Point mutations in a nanobody against a SmpA/OmlA domain lipoprotein

The target was a lipoprotein SmpA/OmlA domain-containing protein from Gammaproteobacteria.

Target sequence: MRLEQRITDLENRVTALERLLEETNAKDRWKDPILWRRIKREMSSDDIQKLLGKPARIEQQIFTSWYYHPSSKLHSYVWFDEGKVLGWEVPD

Starting nanobody, numbered sequentially along the chain: QVQLVESGGGLVQPGGSLRLSCAASGFTLEDFYNYWVRQAPGKGPEWLSHMNSDDGTTKYTDSVKGRFTISRDNAKNTLYLQMNSLKPDDTAVYYCVAGNPYNPHEIYWGQGTQVTVSS

Predicted starting complex, target first:
Amino acid sequence: MRLEQRITDLENRVTALERLLEETNAKDRWKDPILWRRIKREMSSDDIQKLLGKPARIEQQIFTSWYYHPSSKLHSYVWFDEGKVLGWEVPD
Amino acid sequence: QVQLVESGGGLVQPGGSLRLSCAASGFTLEDFYNYWVRQAPGKGPEWLSHMNSDDGTTKYTDSVKGRFTISRDNAKNTLYLQMNSLKPDDTAVYYCVAGNPYNPHEIYWGQGTQVTVSS
């Protein structure tokens, strides 16, 4: 195997591992109450997904609410108007 | 007691106009996001227009843009929908809705007012 091929293979493997690590870490971010202190009004929903990860449940009524806790609606959620943060309730 | 009461509905000919009113009591409309929603027979609800509480910015769905105007009189705590160039497809029950931007579980609905557009 040529050296150039081995370098490309290693770079692809590093990239794949970095993506897997990011996905794994994203599932637990919402449990860290320190991250919720970085939320501000008018942040985009993309910003919230990068910060806290993917929500467990989305409810779309008058506002769009992202719930992170698997069962509770009393904490660990963010709500939006047209993709911009209006407010949030931190984890217990 | 919190209440939203719609009025001003009725029968109107195509091309006509109506003004709907929504009188609120027990809370201040200006502090809430205010919405007009309609439901035609056999269809799901259609969110027509809203006015946010932050700066009073208004938005409209495409089907009513240019024909309908949302407004509010804060002194009377009353929301309005001016409906011009009415069409038979505008026939529906029209609802006023208010949502608290600081508590997404606090949502109030009126009982609705019927609008019928027919020759």
């Amino acid at each position: 195997m040529r050296l150039e091929q081995r370098i490309t293979d290693l770079e692809n493997r590093v990239t794949a591992l970095e993506r897997l690590l990011e996905e794994t870490n994203a599932k637990d971010r919402w449990k860290d109450p320190i991250l919720w202190r970085r939320i501000k009004r008018e942040m985009s929903s993309d910003d919230i997904q990068k910060l806290l990860g993917k929500p467990a449940r989305i409810e779309q009524q008058i506002f769009t609410s992202w719930y992170y806790h698997p069962s509770s609606k009393l904490h660990s959620y963010v709500w939006f108007d047209e993709g911009k943060v209006l407010g949030w309730e931190v984890p217990d | 007691q919190v209440q939203l009461v719609e009025s001003g509905g009725g029968l109107v000919q195509p091309g006509g106009s109506l003004r709907l009113s929504c009188a609120a009591s027990g809370f201040t409309l200006e502090d809430f996001y205010n919405y007009w929603v309609r439901q035609a027979p056999g269809k799901g609800p259609e969110w027509l227009s809203h006015m946010n509480s932050d700066d009073g910015t208004t938005k409209y769905t495409d089907s009513v843009k240019g024909r309908f105007t949302i407004s509010r009189d804060n002194a009377k705590n009353t929301l309005y929908l001016q409906m011009n160039s009415l069409k038979p497809d505008d026939t529906a029950v029209y609802y006023c809705v208010a949502g608290n931007p600081y508590n997404p579980h606090e949502i109030y609905w009126g009982q609705g007012t019927q609008v019928t557009v027919s020759s």

All structures and binding outcomes described here came from a predictive model, and none was measured.

The first mutant carried Y33S in CDR1, where the nanobody's Tyr33 rested against Phe63, Asp81 and Leu86 of the target. It came out far behind the starting design in the prediction, so that design remained the template for further mutations. The model could not place the mutant reliably, probably because serine was too small to cover the surface under the aromatic ring.

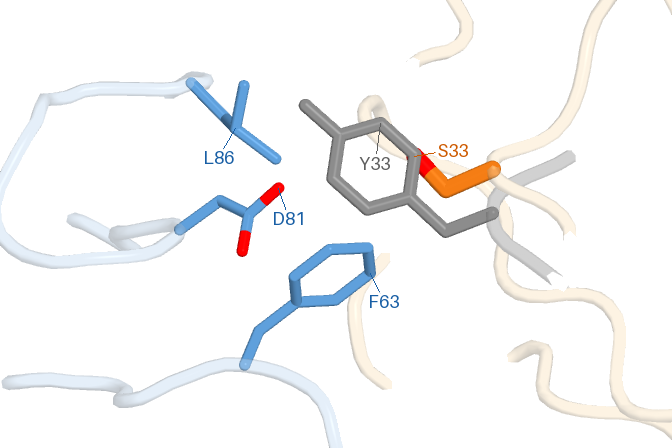
Y33S near target Phe63, Asp81 and Leu86, with the old side chain in gray, the new one in orange and target residues in blue. Dashes in these pictures mark polar contacts in a single prediction; some don't hold up in repeat predictions, and the text doesn't count them.

In CDR2, D54S removed an aspartate that formed a salt bridge with target Arg41 but also lay near the like charge of target Glu42. Predicted binding was about the same, and the template was kept. Ser54 made no lasting contact with the target. Losing an attraction and a repulsion together may have left the balance unchanged.

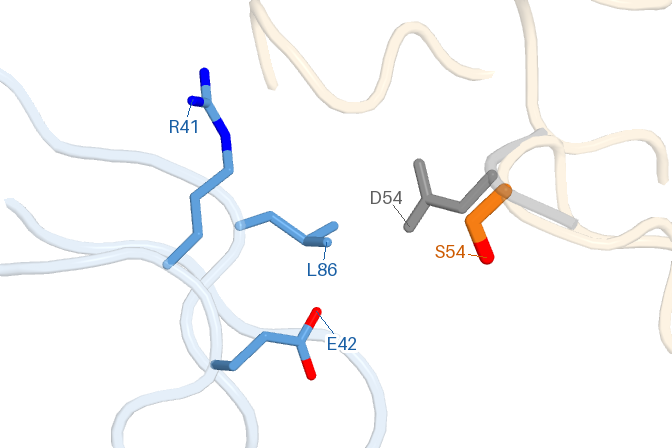
D54S with target Arg41, Glu42 and Leu86.

P101W put tryptophan in CDR3, in place of a proline whose backbone hydrogen-bonded to target Trp79. By the model, this mutant was far less likely to bind. No dependable arrangement of the complex emerged. The bulky indole may have lacked room, or the loop may have needed proline's rigidity to present its backbone.

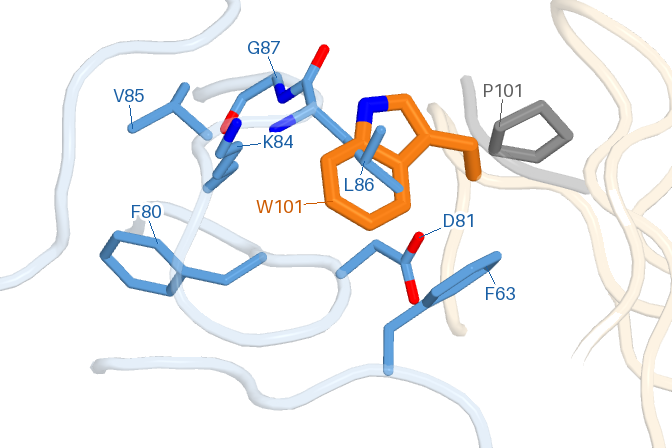
P101W laid onto the template's pose, with target Phe63, Asp81, Leu86 and their neighbours.

Further along CDR3, P104L replaced a proline that lay against target Tyr77 and Trp79. The mutation was expected to reduce affinity greatly, and it left the nanobody's position uncertain. Proline rings often fit well against aromatic faces, and leucine probably disturbed that fit, the shape of the loop, or both.

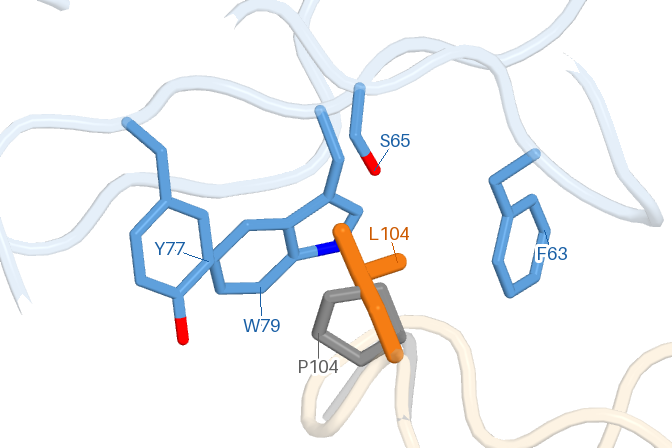
P104L superimposed on the template's pose, with target Phe63, Ser65, Tyr77 and Trp79.

N100S shortened a CDR3 asparagine that only grazed target Phe63. The mutant was far inferior by the score and had no reliable binding geometry. So faint a contact did not explain the loss, although Asn100 might have supported the loop's own conformation.

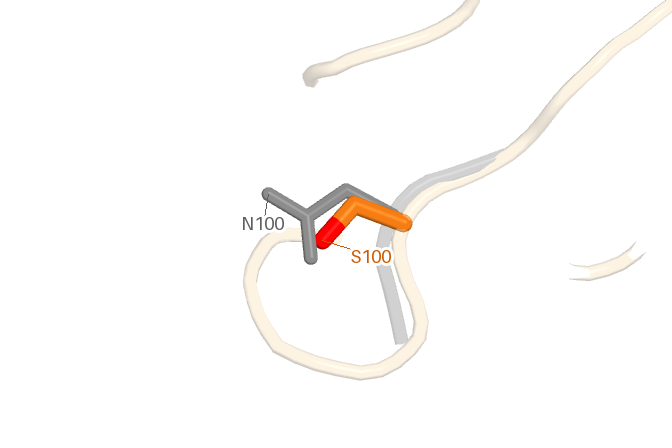
N100S, with no target residue close enough to be drawn.

Back in CDR1, Y35L exchanged a tyrosine in contact with target Ile62 for leucine. It came out ahead in the prediction and became the template. Leu35 still met Ile62, so the partner had not changed. A smaller, wholly nonpolar side chain plausibly fitted the branched isoleucine better than a ring bearing a hydroxyl.

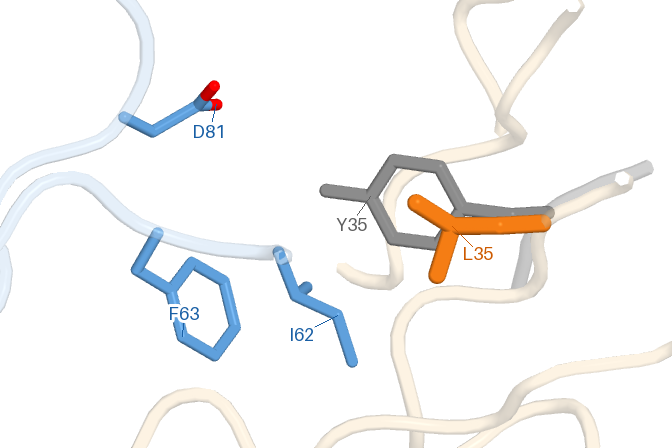
Y35L with target Ile62, Phe63 and Asp81.

On the Leu35 template, P101F substituted phenylalanine for the CDR3 proline whose backbone bonded to target Trp79. A large drop in affinity was predicted, and the model found no convincing placement. As with tryptophan, the likely causes were excess bulk or a loss of loop shape.

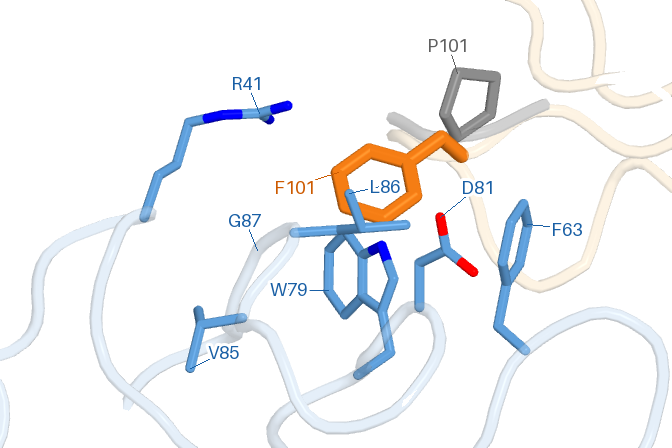
P101F overlaid on the template's pose, with target residues including Arg41, Phe63, Trp79 and Leu86.

D54G removed the side chain of the nanobody's Asp54, which in this template only brushed target Arg41. The mutant fell behind in the prediction. Gly54 had no consistent target contact, and a new contact between the nanobody's Pro101 and target Phe63 did not compensate. Since serine had been tolerated on the earlier template, glycine's extra flexibility seemed a likelier cause than the missing charge.

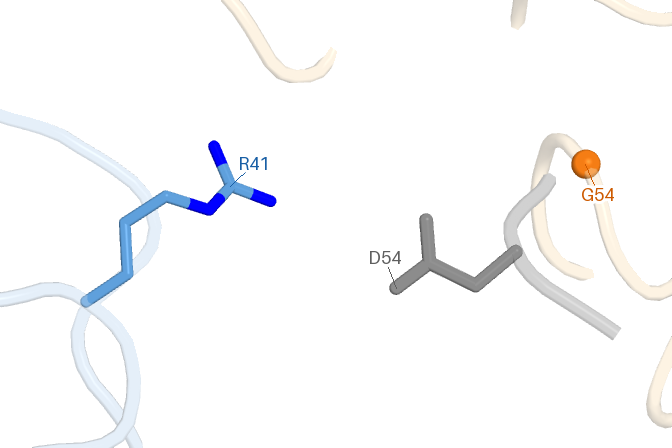
D54G beside target Arg41.

Y33D placed an acid where the nanobody's Tyr33 lay against target Phe63 and Asp81 and hydrogen-bonded to the latter. The model judged binding far less likely and could not settle on a complex. Aspartate lacked the aromatic ring, and its negative charge would probably have been repelled by Asp81.

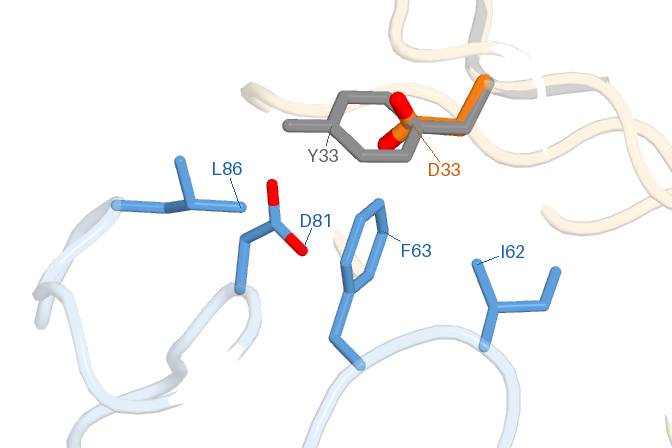
Y33D laid onto the template's pose, with target Ile62, Phe63, Asp81 and Leu86.

In CDR2, H50K replaced a histidine that scarcely reached target Asp81 and Glu82. This mutation was expected to enhance affinity, and it joined Y35L in the template. Lys50 formed salt bridges with both acids, suggesting that its length and dependable positive charge suited them better than a mostly neutral histidine. In CDR3, His105 also rearranged: it traded packing against target Tyr67 for a hydrogen bond to it, gained contact with target Tyr77, and lost a hydrogen bond to the backbone of target Lys73.

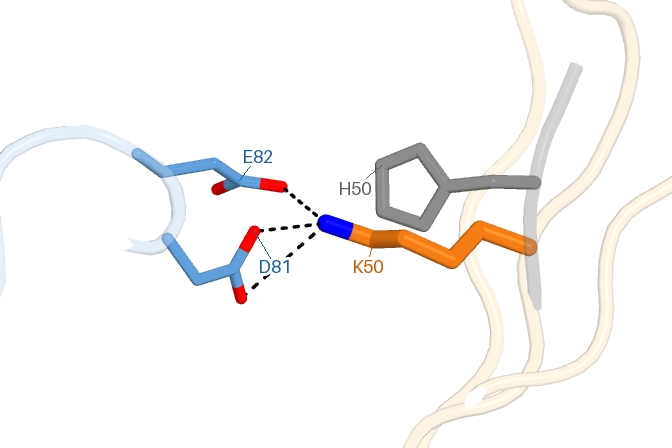
H50K with target Asp81 and Glu82.

D54F introduced an aromatic ring in place of the nanobody's Asp54, which by now had no persistent target contact. The mutant was superior by the score and took over as the template. Phe54 settled against target Leu86, while the nanobody's Tyr33 lost its contact with that residue. The gain probably came from giving an idle CDR2 position a hydrophobic partner, which neither serine nor glycine had found.

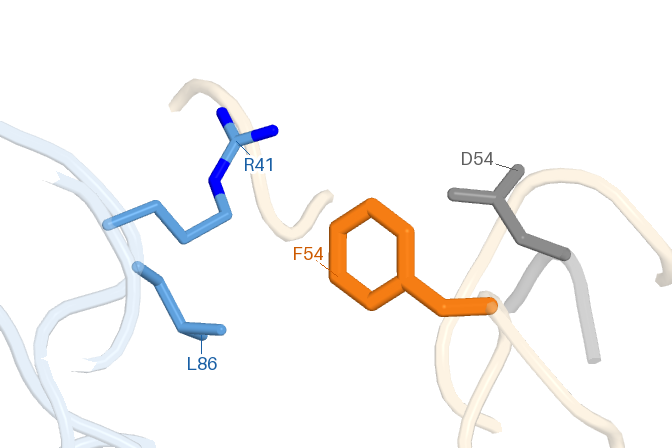
D54F with target Arg41 and Leu86.

With Leu35, Lys50 and Phe54 in place, Y33A trimmed the CDR1 tyrosine that contacted target Phe63 and both touched and hydrogen-bonded to target Asp81. It came out far behind in the prediction. Ala33 still reached Phe63 but no longer Asp81, and a new hydrogen bond from the nanobody's Asn52 to Asp81 did not make up the difference. Together with serine and aspartate, alanine suggested that this site needed tyrosine's size, although the roles of ring and hydroxyl were never separated.

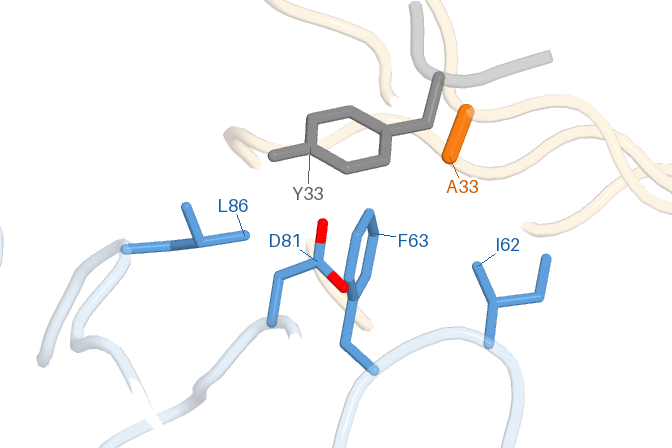
Y33A with target Ile62, Phe63, Asp81 and Leu86.

P101N brought a modest polar side chain to the CDR3 position whose backbone bonded to target Trp79. By the model it was less likely to bind, though the penalty was smaller than those of the aromatic replacements. Asn101 preserved the backbone bond, but the nanobody's Val97 lost contact with target Ile62. This pattern suggested that proline helped to shape the loop and that bulk carried a further cost.

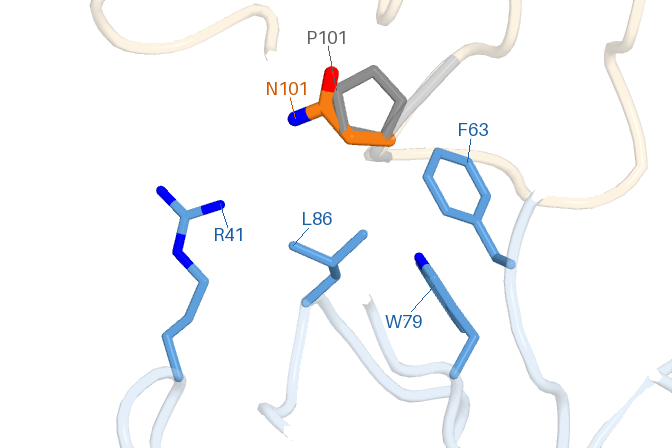
P101N with target Arg41, Phe63, Trp79 and Leu86.

F54Y added a hydroxyl to the CDR2 ring that leaned on target Leu86. The result was inferior by the score, so phenylalanine stayed. Tyr54 kept the Leu86 contact and also touched and hydrogen-bonded to target Arg41, so the contacts alone did not account for the decline. One possibility was that the new bond did not repay the cost of stripping water from the polar groups.

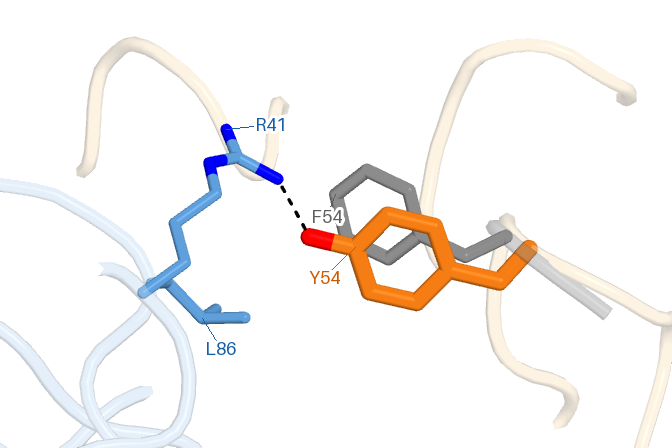
F54Y with target Arg41 and Leu86.

K59N changed a CDR2 lysine that lay along target Glu82 and formed a salt bridge with it. The mutant came out about level in the prediction and was not carried forward. Asn59 hydrogen-bonded to the same glutamate. A neutral partner may have sufficed because the nanobody's Lys50 already supplied a positive charge there.

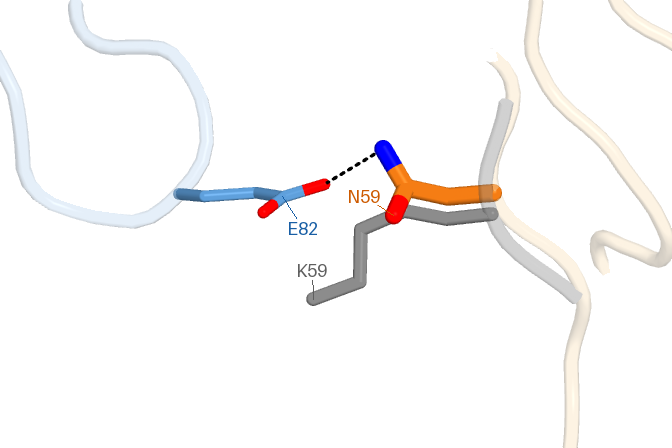
K59N beside target Glu82.

K50H restored the original histidine in place of the CDR2 lysine that bridged target Asp81 and Glu82. The reversion was expected to reduce affinity, and lysine was retained. His50 again made only marginal contact with the two acids, supporting the inference that the salt bridges mattered with Phe54 present as well.

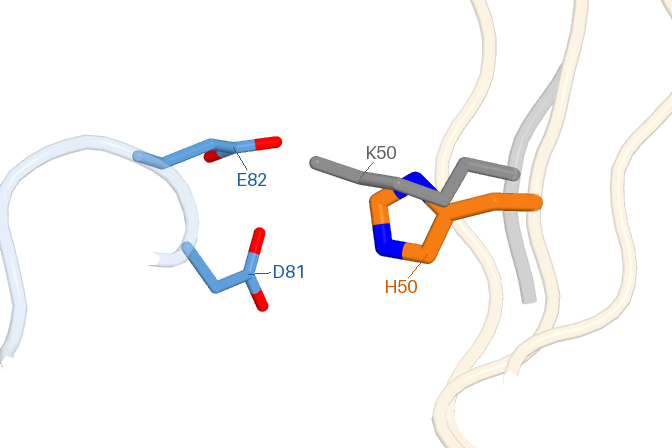
K50H with target Asp81 and Glu82.

The best design overall combined Y35L, H50K and D54F. It came out far ahead of the starting nanobody in the prediction, and its interface was modelled with confidence.

Final sequence: QVQLVESGGGLVQPGGSLRLSCAASGFTLEDFYNLWVRQAPGKGPEWLSKMNSFDGTTKYTDSVKGRFTISRDNAKNTLYLQMNSLKPDDTAVYYCVAGNPYNPHEIYWGQGTQVTVSS

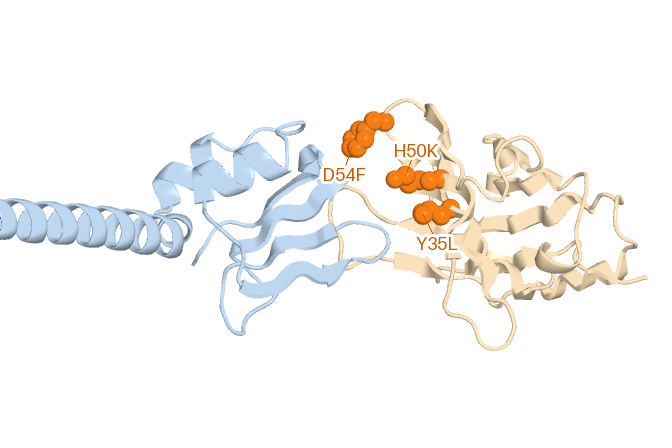
The whole final complex, with the target in pale blue, the nanobody in pale orange and the side chains changed by Y35L, H50K and D54F as orange spheres.

Against this target, the predictions favored a binder that covered nonpolar surface and answered the neighbouring acids with positive charge. The nanobody's Tyr33 served target Phe63 and Asp81, Leu35 joined Val97 and Ile107 around target Ile62, and Phe54 covered target Leu86. Lysine was preferred to histidine at nanobody position 50, opposite target Asp81 and Glu82, whereas position 59 accepted either lysine or a neutral hydrogen-bonding asparagine. In CDR3, Pro101, Pro104 and His105 engaged the target's aromatic patch of Tyr67, Tyr77 and Trp79, and the model favored keeping both prolines along with Asn100.

The nanobody changes to avoid, by the same predictions, were small or acidic residues at position 33, glycine or tyrosine at 54, serine at 100, leucine at 104, and every tested replacement of Pro101, above all the bulky aromatic ones.